# Nanobody substitutions at the surface of a Marinoscillum AbrB family regulator

A tryptophan on a β-strand is the most distinctive residue of this site on an AbrB family transcriptional regulator from Marinoscillum. The site also includes aliphatic and charged strand residues and a loop bearing histidine and aspartate.

Target, possibly a single domain: MAKRLVRILPEKIADHFQGDQYLSFVSHDATVTLATPLSLKSDTLKVKNTKGHILHLPLAQLDEIWAEVKAE

Starting nanobody: QVQLQESGGGLVQAGGSLRLSCAASGYTVSSLHTGWYRQAPGKEREFVAAIRRSGSTNYADSVKGRFTISRDNAKNTVYLQMNSLKPEDTAVYYCAAVAYRERPTQYWGQGTQVTVSS

Computed backbone of the complex, before any changes:
Amino acid sequence: MAKRLVRILPEKIADHFQGDQYLSFVSHDATVTLATPLSLKSDTLKVKNTKGHILHLPLAQLDEIWAEVKAE
Amino acid sequence: QVQLQESGGGLVQAGGSLRLSCAASGYTVSSLHTGWYRQAPGKEREFVAAIRRSGSTNYADSVKGRFTISRDNAKNTVYLQMNSLKPEDTAVYYCAAVAYRERPTQYWGQGTQVTVSS
Repeated sequence: MAKRLVRILPEKIADHFQGDQYLSFVSHDATVTLATPLSLKSDTLKVKNTKGHILHLPLAQLDEIWAEVKAE
Repeated sequence: QVQLQESGGGLVQAGGSLRLSCAASGYTVSSLHTGWYRQAPGKEREFVAAIRRSGSTNYADSVKGRFTISRDNAKNTVYLQMNSLKPEDTAVYYCAAVAYRERPTQYWGQGTQVTVSS
């Protein structure tokens, strides 16, 4: 297996604001947003999706955050 | 390549009940985060209910206490039991699921019509 999913804890999300990495944001309602996280204000995450659109994801609606990493 | 097929929709009197089914193929249903959505004519699609891989559930406020989501691993199917139906529940109901093969990816079914008459 060449890649694996690593769960990103919400309190660690700020570590990803500086990168180009796309993360998968799985909402409680079973929707998925593929985007780069930009900032967090008032428990709402600002992200930029693969088409360059800015979206706002309330943390209360997020169930899981995943990164793809190379398997070692 | 998760395929989802909804069934169980139809016409029902207000106060009645229906059970919708979402049969999955390509993945075991226990490995999917599965949800139900609905869309009435002229309105945006809205969340109804979801069941996580762990089995825990959540519901839209408008359906709490009336609808129950469940799954049957032997039949590889997720159900939406709809009780105390109201005319405002009239919509096309869609099953959606998140699969975790390479990265979390959402897949949609084709929808099933539910019509609640007064």

All structures and changes in binding are computational predictions, unconfirmed by measurement. Numbering is sequential along each chain, and every substitution is in the binder.

Initially, the binder's CDR3 covers target Leu5 and Trp66, CDR1 and CDR2 reach target Asp63, and the framework meets target Asp29. Each round modifies the baseline, the best design so far, and only improvements are carried forward.

## 1. Tyr100Ile and Pro104Tyr

In CDR3, Tyr100 contacts target Leu5 and Trp66 and hydrogen-bonds to Glu64, while Pro104 rests against target Leu5, Ser24, Val26, Val32 and Trp66. Relative to the baseline, the variant is predicted to bind worse. No reliable pose emerges, so neither substitution can be singled out.

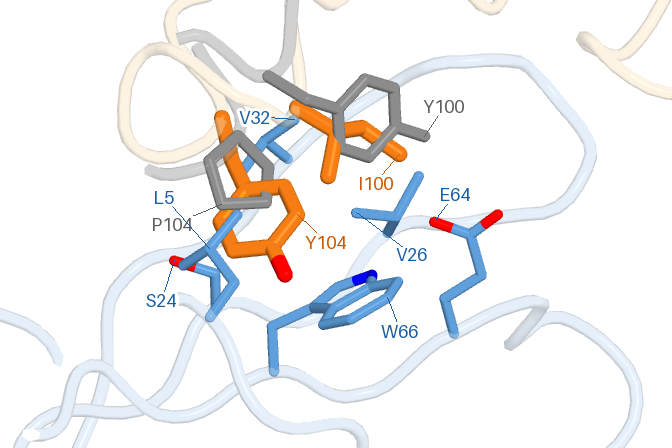
Tyr100Ile and Pro104Tyr overlaid on the earlier pose, with old side chains gray, new ones orange and target residues, including Leu5 and Trp66, blue. These views use one predicted model apiece and draw its polar contacts as dashes; some don't hold up in repeat predictions, and the text doesn't count them.

## 2. Glu102Ala and Arg103Pro

CDR3 Glu102 grazes target Leu5 and Glu68; Arg103 contacts target Leu34 and forms a salt bridge with Glu68. The predicted effect on binding is favorable, and both substitutions are kept. Ala102 lies against target Lys3, Arg4 and Leu5, and Pro103 against Glu68. Removing a carboxylate near Glu68 and stiffening the loop may together outweigh the lost bridge.

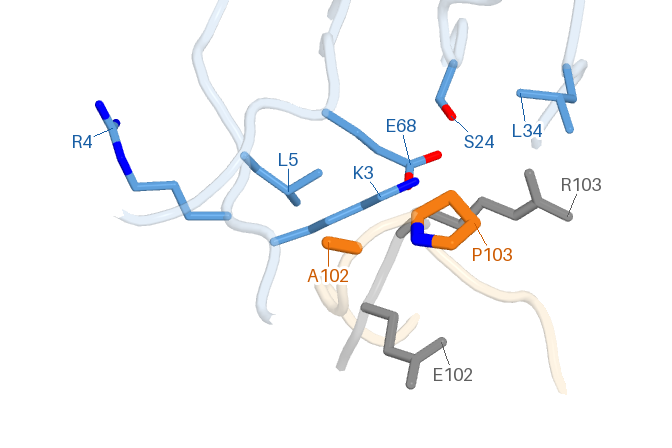
Glu102Ala and Arg103Pro beside target Lys3, Arg4, Leu5 and Glu68.

## 3. Arg52Tyr and Ala102Val

CDR2 Arg52 forms a salt bridge with target Asp63, and Ala102 contacts target Lys3, Arg4 and Leu5. Swapping in this pair gives a weaker predicted binder. Val102 adds contact with target Glu68, while Tyr52 touches Asp63 without pairing charges, a plausible source of the loss.

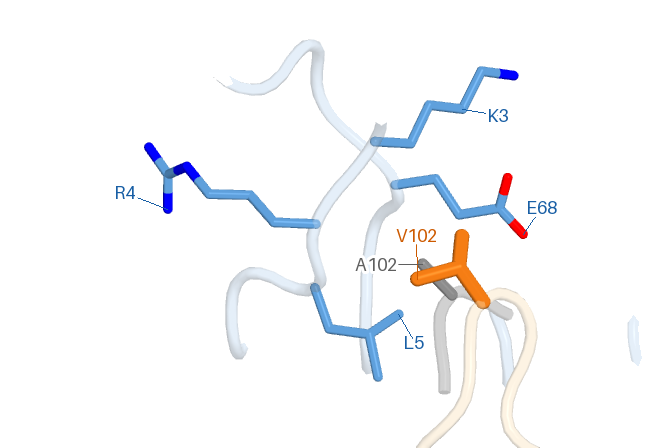
Ala102Val with target Lys3, Arg4, Leu5 and Glu68.

## 4. Arg101Lys and Pro103Ile

CDR3 Arg101 only brushes target Leu5, and Pro103 rests on target Glu68. When these substitutions are modeled, the complex is strongly destabilized. The binder cannot be placed reliably, perhaps because proline's ring helps shape the loop.

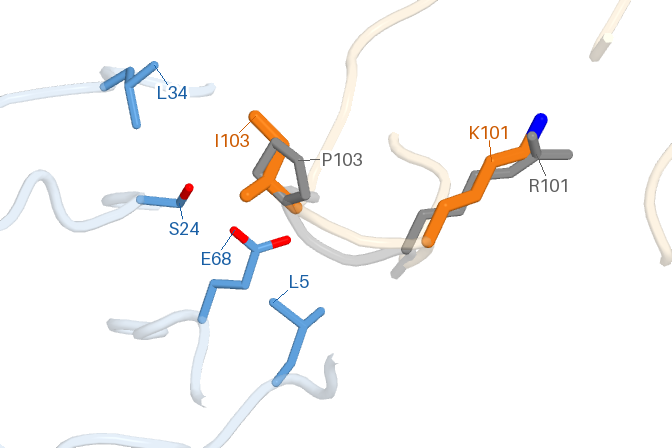
Arg101Lys and Pro103Ile near target Leu5, Leu34 and Glu68.

## 5. Tyr100Phe and Pro103Ile

Tyr100 contacts target Leu5 and Trp66 and hydrogen-bonds to Glu64; Pro103 meets target Glu68. The variant is predicted to underperform the baseline by a wide margin. Its pose is uncertain. Phenylalanine lacks tyrosine's hydroxyl, but Pro103Ile, shared with round 4, could also account for the loss.

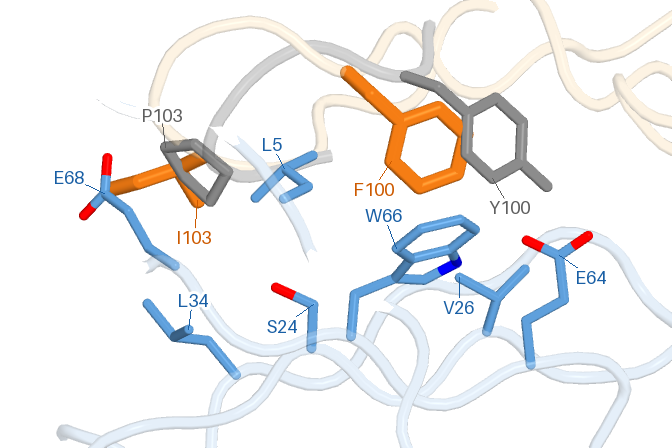
Tyr100Phe and Pro103Ile with target Glu64, Trp66 and Glu68.

## 6. Arg52Pro and Tyr100Leu

Arg52 pairs with target Asp63, and Tyr100 spans target Leu5, Glu64 and Trp66. Relative to the baseline, this variant is expected to bind far worse. Pro52 touches Asp63 without a salt bridge, and Leu100 reaches only Trp66. Losing polar bonds to both acidic residues likely contributes.

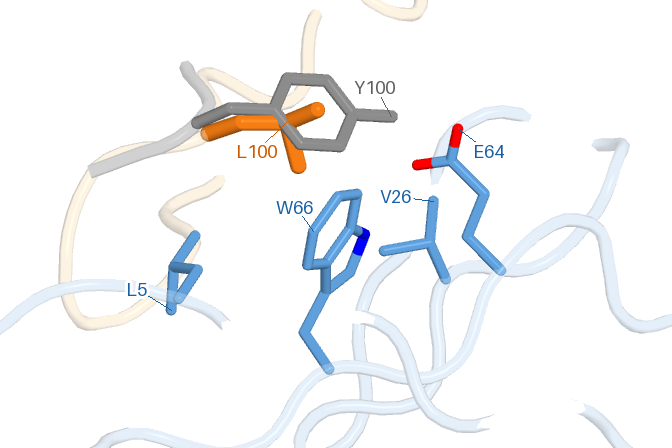
Tyr100Leu among target Leu5, Val26, Glu64 and Trp66.

## 7. Asn58Val

CDR2 Asn58 lies against target His28. The computed effect on binding is favorable, and Val58 joins the baseline. Valine meets the same histidine; a nonpolar surface might suit the ring in this context, but the contacts offer no clear explanation.

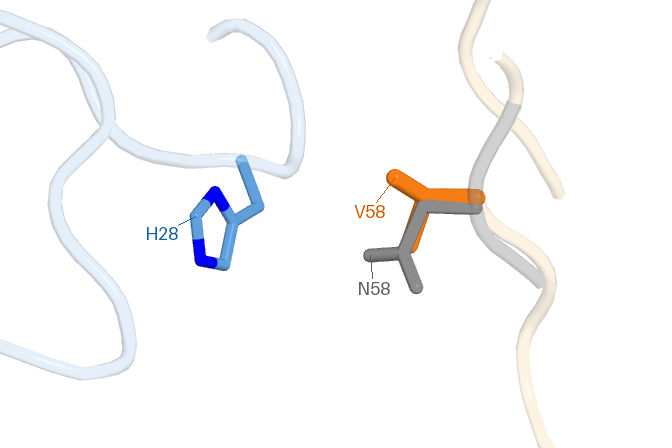
Asn58Val beside target His28.

## 8. His33Phe

CDR1 His33 contacts target His28 and Ala30 and hydrogen-bonds to the His28 backbone. With phenylalanine swapped in, predicted binding stays near the baseline's. Phe33 contacts target Val26 and Ala30, so nonpolar packing may offset the lost hydrogen bond.

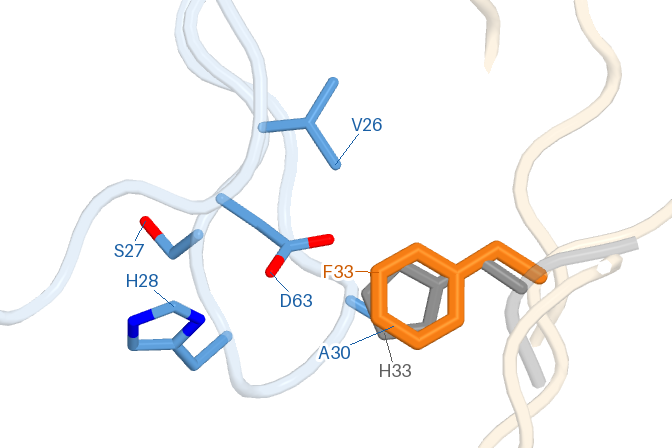
His33Phe near target Val26, His28 and Ala30.

## 9. Ala102Asp

Ala102 sits against target Lys3, Arg4, Leu5 and Glu68. With aspartate, the modeled complex is strongly destabilized. Asp102 loses Arg4 and Leu5 and puts negative charge close to Glu68. Repulsion is a likely cause, consistent with the gain that accompanies removal of Glu102 in round 2.

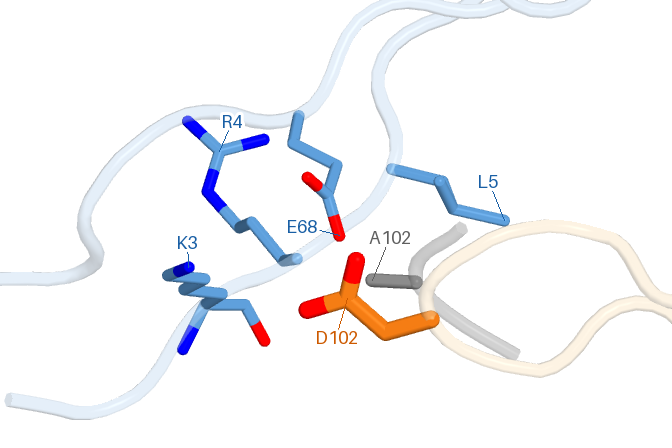
Ala102Asp with target Lys3, Arg4, Leu5 and Glu68.

## 10. Arg101Lys

Arg101 makes only glancing contact with target Leu5. The lysine variant is predicted to match the baseline. Lys101 is equally peripheral, which points to Pro103Ile as the likelier cause of the loss in round 4.

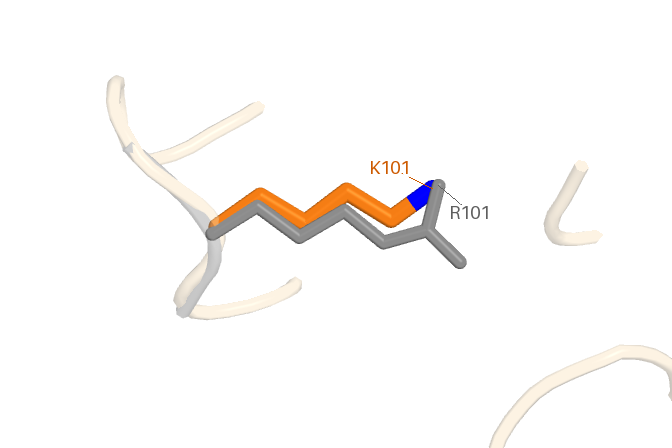
Arg101Lys, with no target residue near enough to draw.

## 11. Gly35Gln, Arg52Asp and Pro104Glu

CDR1 Gly35 grazes target Ala30, Arg52 engages target His28 and Asp63, and Pro104 contacts target Leu5, Ser24 and Trp66. The variant is predicted to bind far worse than the baseline. It adopts a different pose, with Glu104 at target His28 and Asp52 near the like-charged target Asp43. The new carboxylates may be incompatible with the original site.

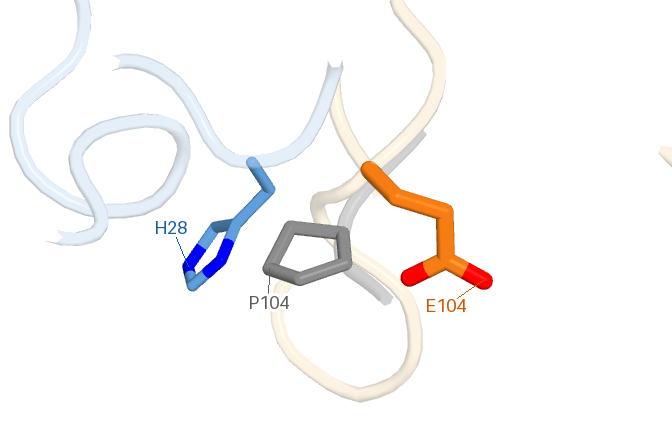
Pro104Glu near target His28, with the old binder overlaid on the new pose.

## 12. Pro104Lys

Pro104 nestles against target Leu5, Ser24 and Trp66. The predicted effect of lysine is strongly unfavorable. No dependable pose results; a long, charged side chain probably fits this largely nonpolar patch poorly, and proline's backbone restraint is lost.

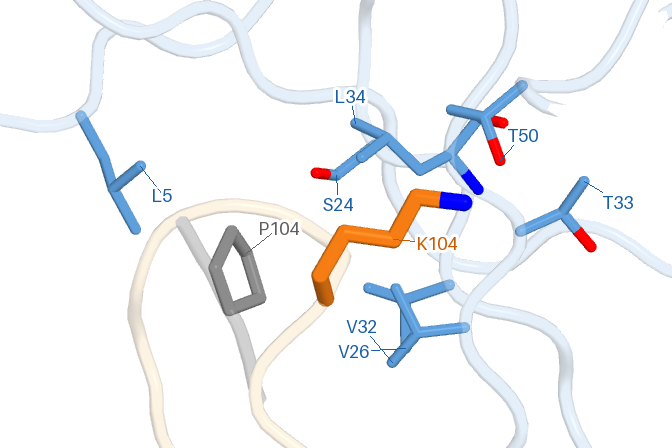
Pro104Lys overlaid on the earlier pose, near target Leu5, Ser24 and Val32.

## 13. Thr28Ser, His33Phe and Arg101Lys

Binder Thr28, in CDR1, has no stable target contact; His33 meets target His28 and Ala30, and Arg101 brushes target Leu5. With all three replaced, the binder is expected to bind much like the baseline. Ser28 and Lys101 stay peripheral, while Phe33 contacts target Val26 and Ala30, apparently repeating the even trade of round 8.

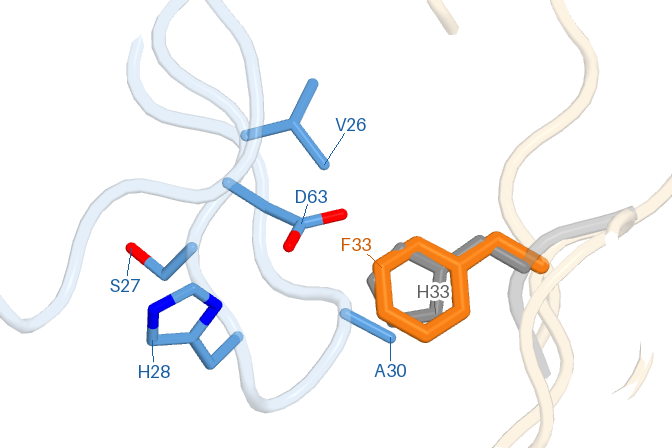
His33Phe with target Val26, His28 and Ala30.

## 14. Arg53Leu

CDR2 Arg53 forms a salt bridge with target Glu64. When leucine is modeled, the complex is greatly destabilized. Leu53 makes no lasting target contact, suggesting that the charge pair matters in this baseline.

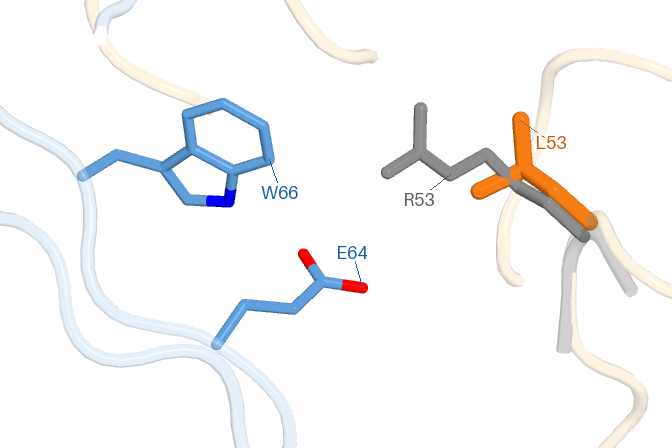
Arg53Leu near target Glu64 and Trp66.

## 15. His33Phe, Val58Asn and Arg101Lys

His33 and Val58 both contact target His28, and Arg101 grazes target Leu5. The variant is predicted to outbind the baseline, and all three substitutions are kept. Phe33 meets target Val26 and Ala30, Asn58 only skims His28, Lys101 remains peripheral, and the Arg53 salt bridge disappears. These contacts do not explain the gain. Since Phe33 and Lys101 are neutral in earlier rounds and Asn58 reverses round 7, the effects may depend on one another.

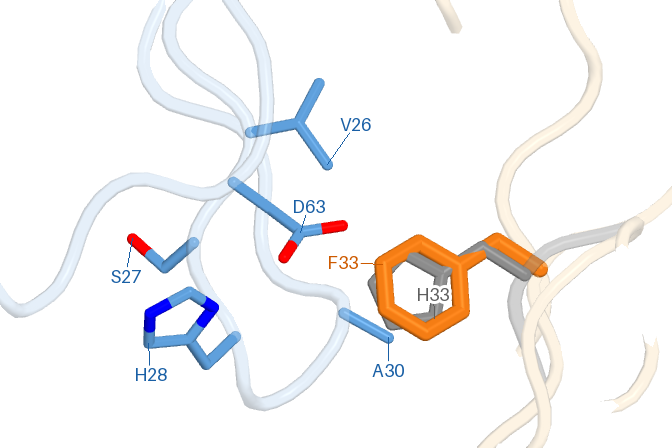
His33Phe beside target Val26, His28 and Ala30.

## 16. Lys101Arg, Ala102Val and Pro104Asn

Lys101 brushes target Leu5, Ala102 contacts target Lys3 through Leu5 and Glu68, and Pro104 meets target Leu5, Ser24 and Trp66. Relative to the baseline, the variant's computed binding is far weaker. Its pose is unresolved. Losing Pro104 is a plausible cause, although this round does not isolate it.

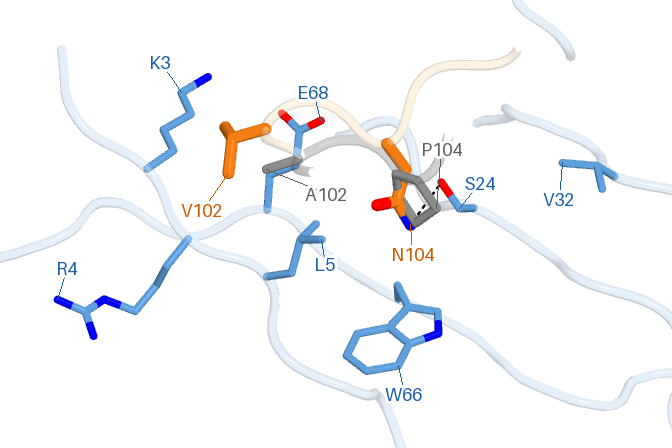
Ala102Val and Pro104Asn with target Leu5, Ser24, Trp66 and Glu68.

## 17. Val98Thr and Lys101Glu

CDR3 Val98 contacts target Val32, and Lys101 skims target Leu5. The predicted effect on binding is essentially null. Thr98 retains Val32 and adds a hydrogen bond to the target Ala30 backbone, perhaps just repaying the cost of desolvating its hydroxyl. Glu101 stays at the margin.

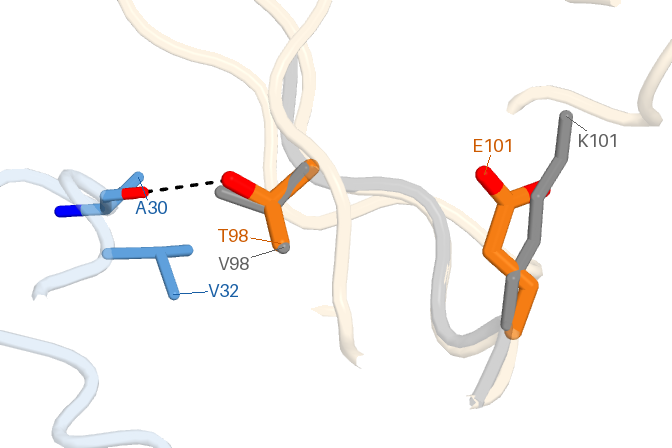
Val98Thr and Lys101Glu with target Ala30 and Val32.

## 18. Arg52Lys

Arg52 lies against target Asp63 and forms a salt bridge with it. Swapping in lysine yields a weaker predicted binder. Lys52 keeps the bridge and hydrogen-bonds to target His28 but loses the packing against Asp63, suggesting that arginine's broad guanidinium group supplies more than charge.

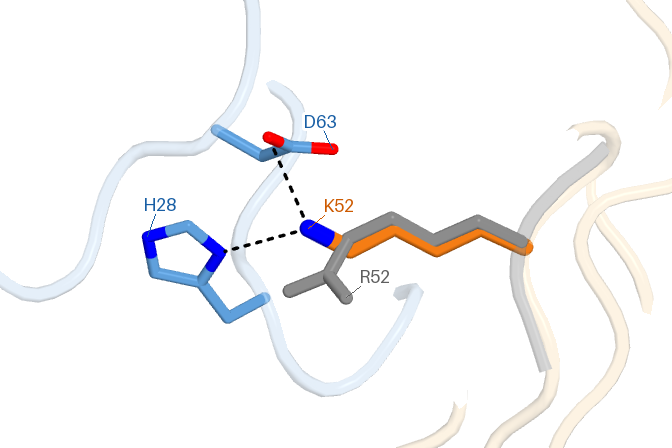
Arg52Lys with target His28 and Asp63.

## 19. Ala50Trp, Tyr100Asn and Pro104Lys

CDR2 Ala50 grazes target His28 and Ala30, while Tyr100 and Pro104 both cover target Leu5 and Trp66. The variant is predicted to fall far short of the baseline. It cannot be positioned with confidence. Pro104Lys, damaging alone in round 12, could suffice as the cause.

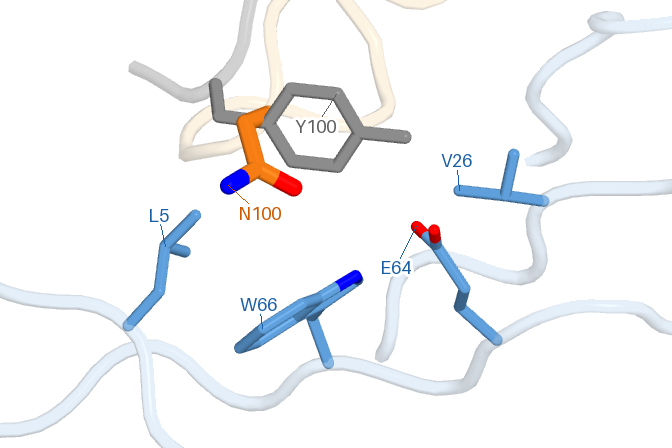
Tyr100Asn overlaid on the earlier pose, near target Leu5, Glu64 and Trp66.

## Final design and target preferences

The best design comes from round 15 and differs from the start by His33Phe, Arg101Lys, Glu102Ala and Arg103Pro. It is predicted to bind far better than the starting nanobody, with moderate confidence in its interface.

Final sequence: QVQLQESGGGLVQAGGSLRLSCAASGYTVSSLFTGWYRQAPGKEREFVAAIRRSGSTNYADSVKGRFTISRDNAKNTVYLQMNSLKPEDTAVYYCAAVAYKAPPTQYWGQGTQVTVSS

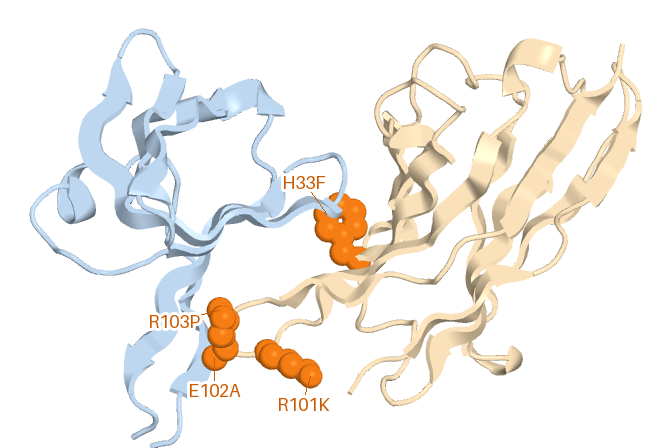
The final complex, with the target pale blue, the binder pale orange and side chains that differ from the start as orange spheres.

The predictions favor a CDR3 with Tyr100 and Pro104 over target Leu5 and Trp66, a small, uncharged Ala102 against target Lys3 through Leu5, and Pro103 beside target Glu68. Single substitutions support Ala102 and Pro104, whereas the case for Tyr100 and Pro103 rests on combined changes. In CDR2, arginine is favored at 52, facing target Asp63, and is worth keeping at 53, although its bridge to target Glu64 is absent from the final model. Framework Tyr37 and Phe47 meet target Asp29, and binder Gln106 hydrogen-bonds to the target Ala30 backbone, but these positions are untested.

Binder position 101 tolerates either charge, 98 accepts threonine, and preferences at 33 and 58 appear to depend on context. The predictions argue against an acidic residue at 102, replacing either CDR3 proline, and giving up Arg52, even for lysine.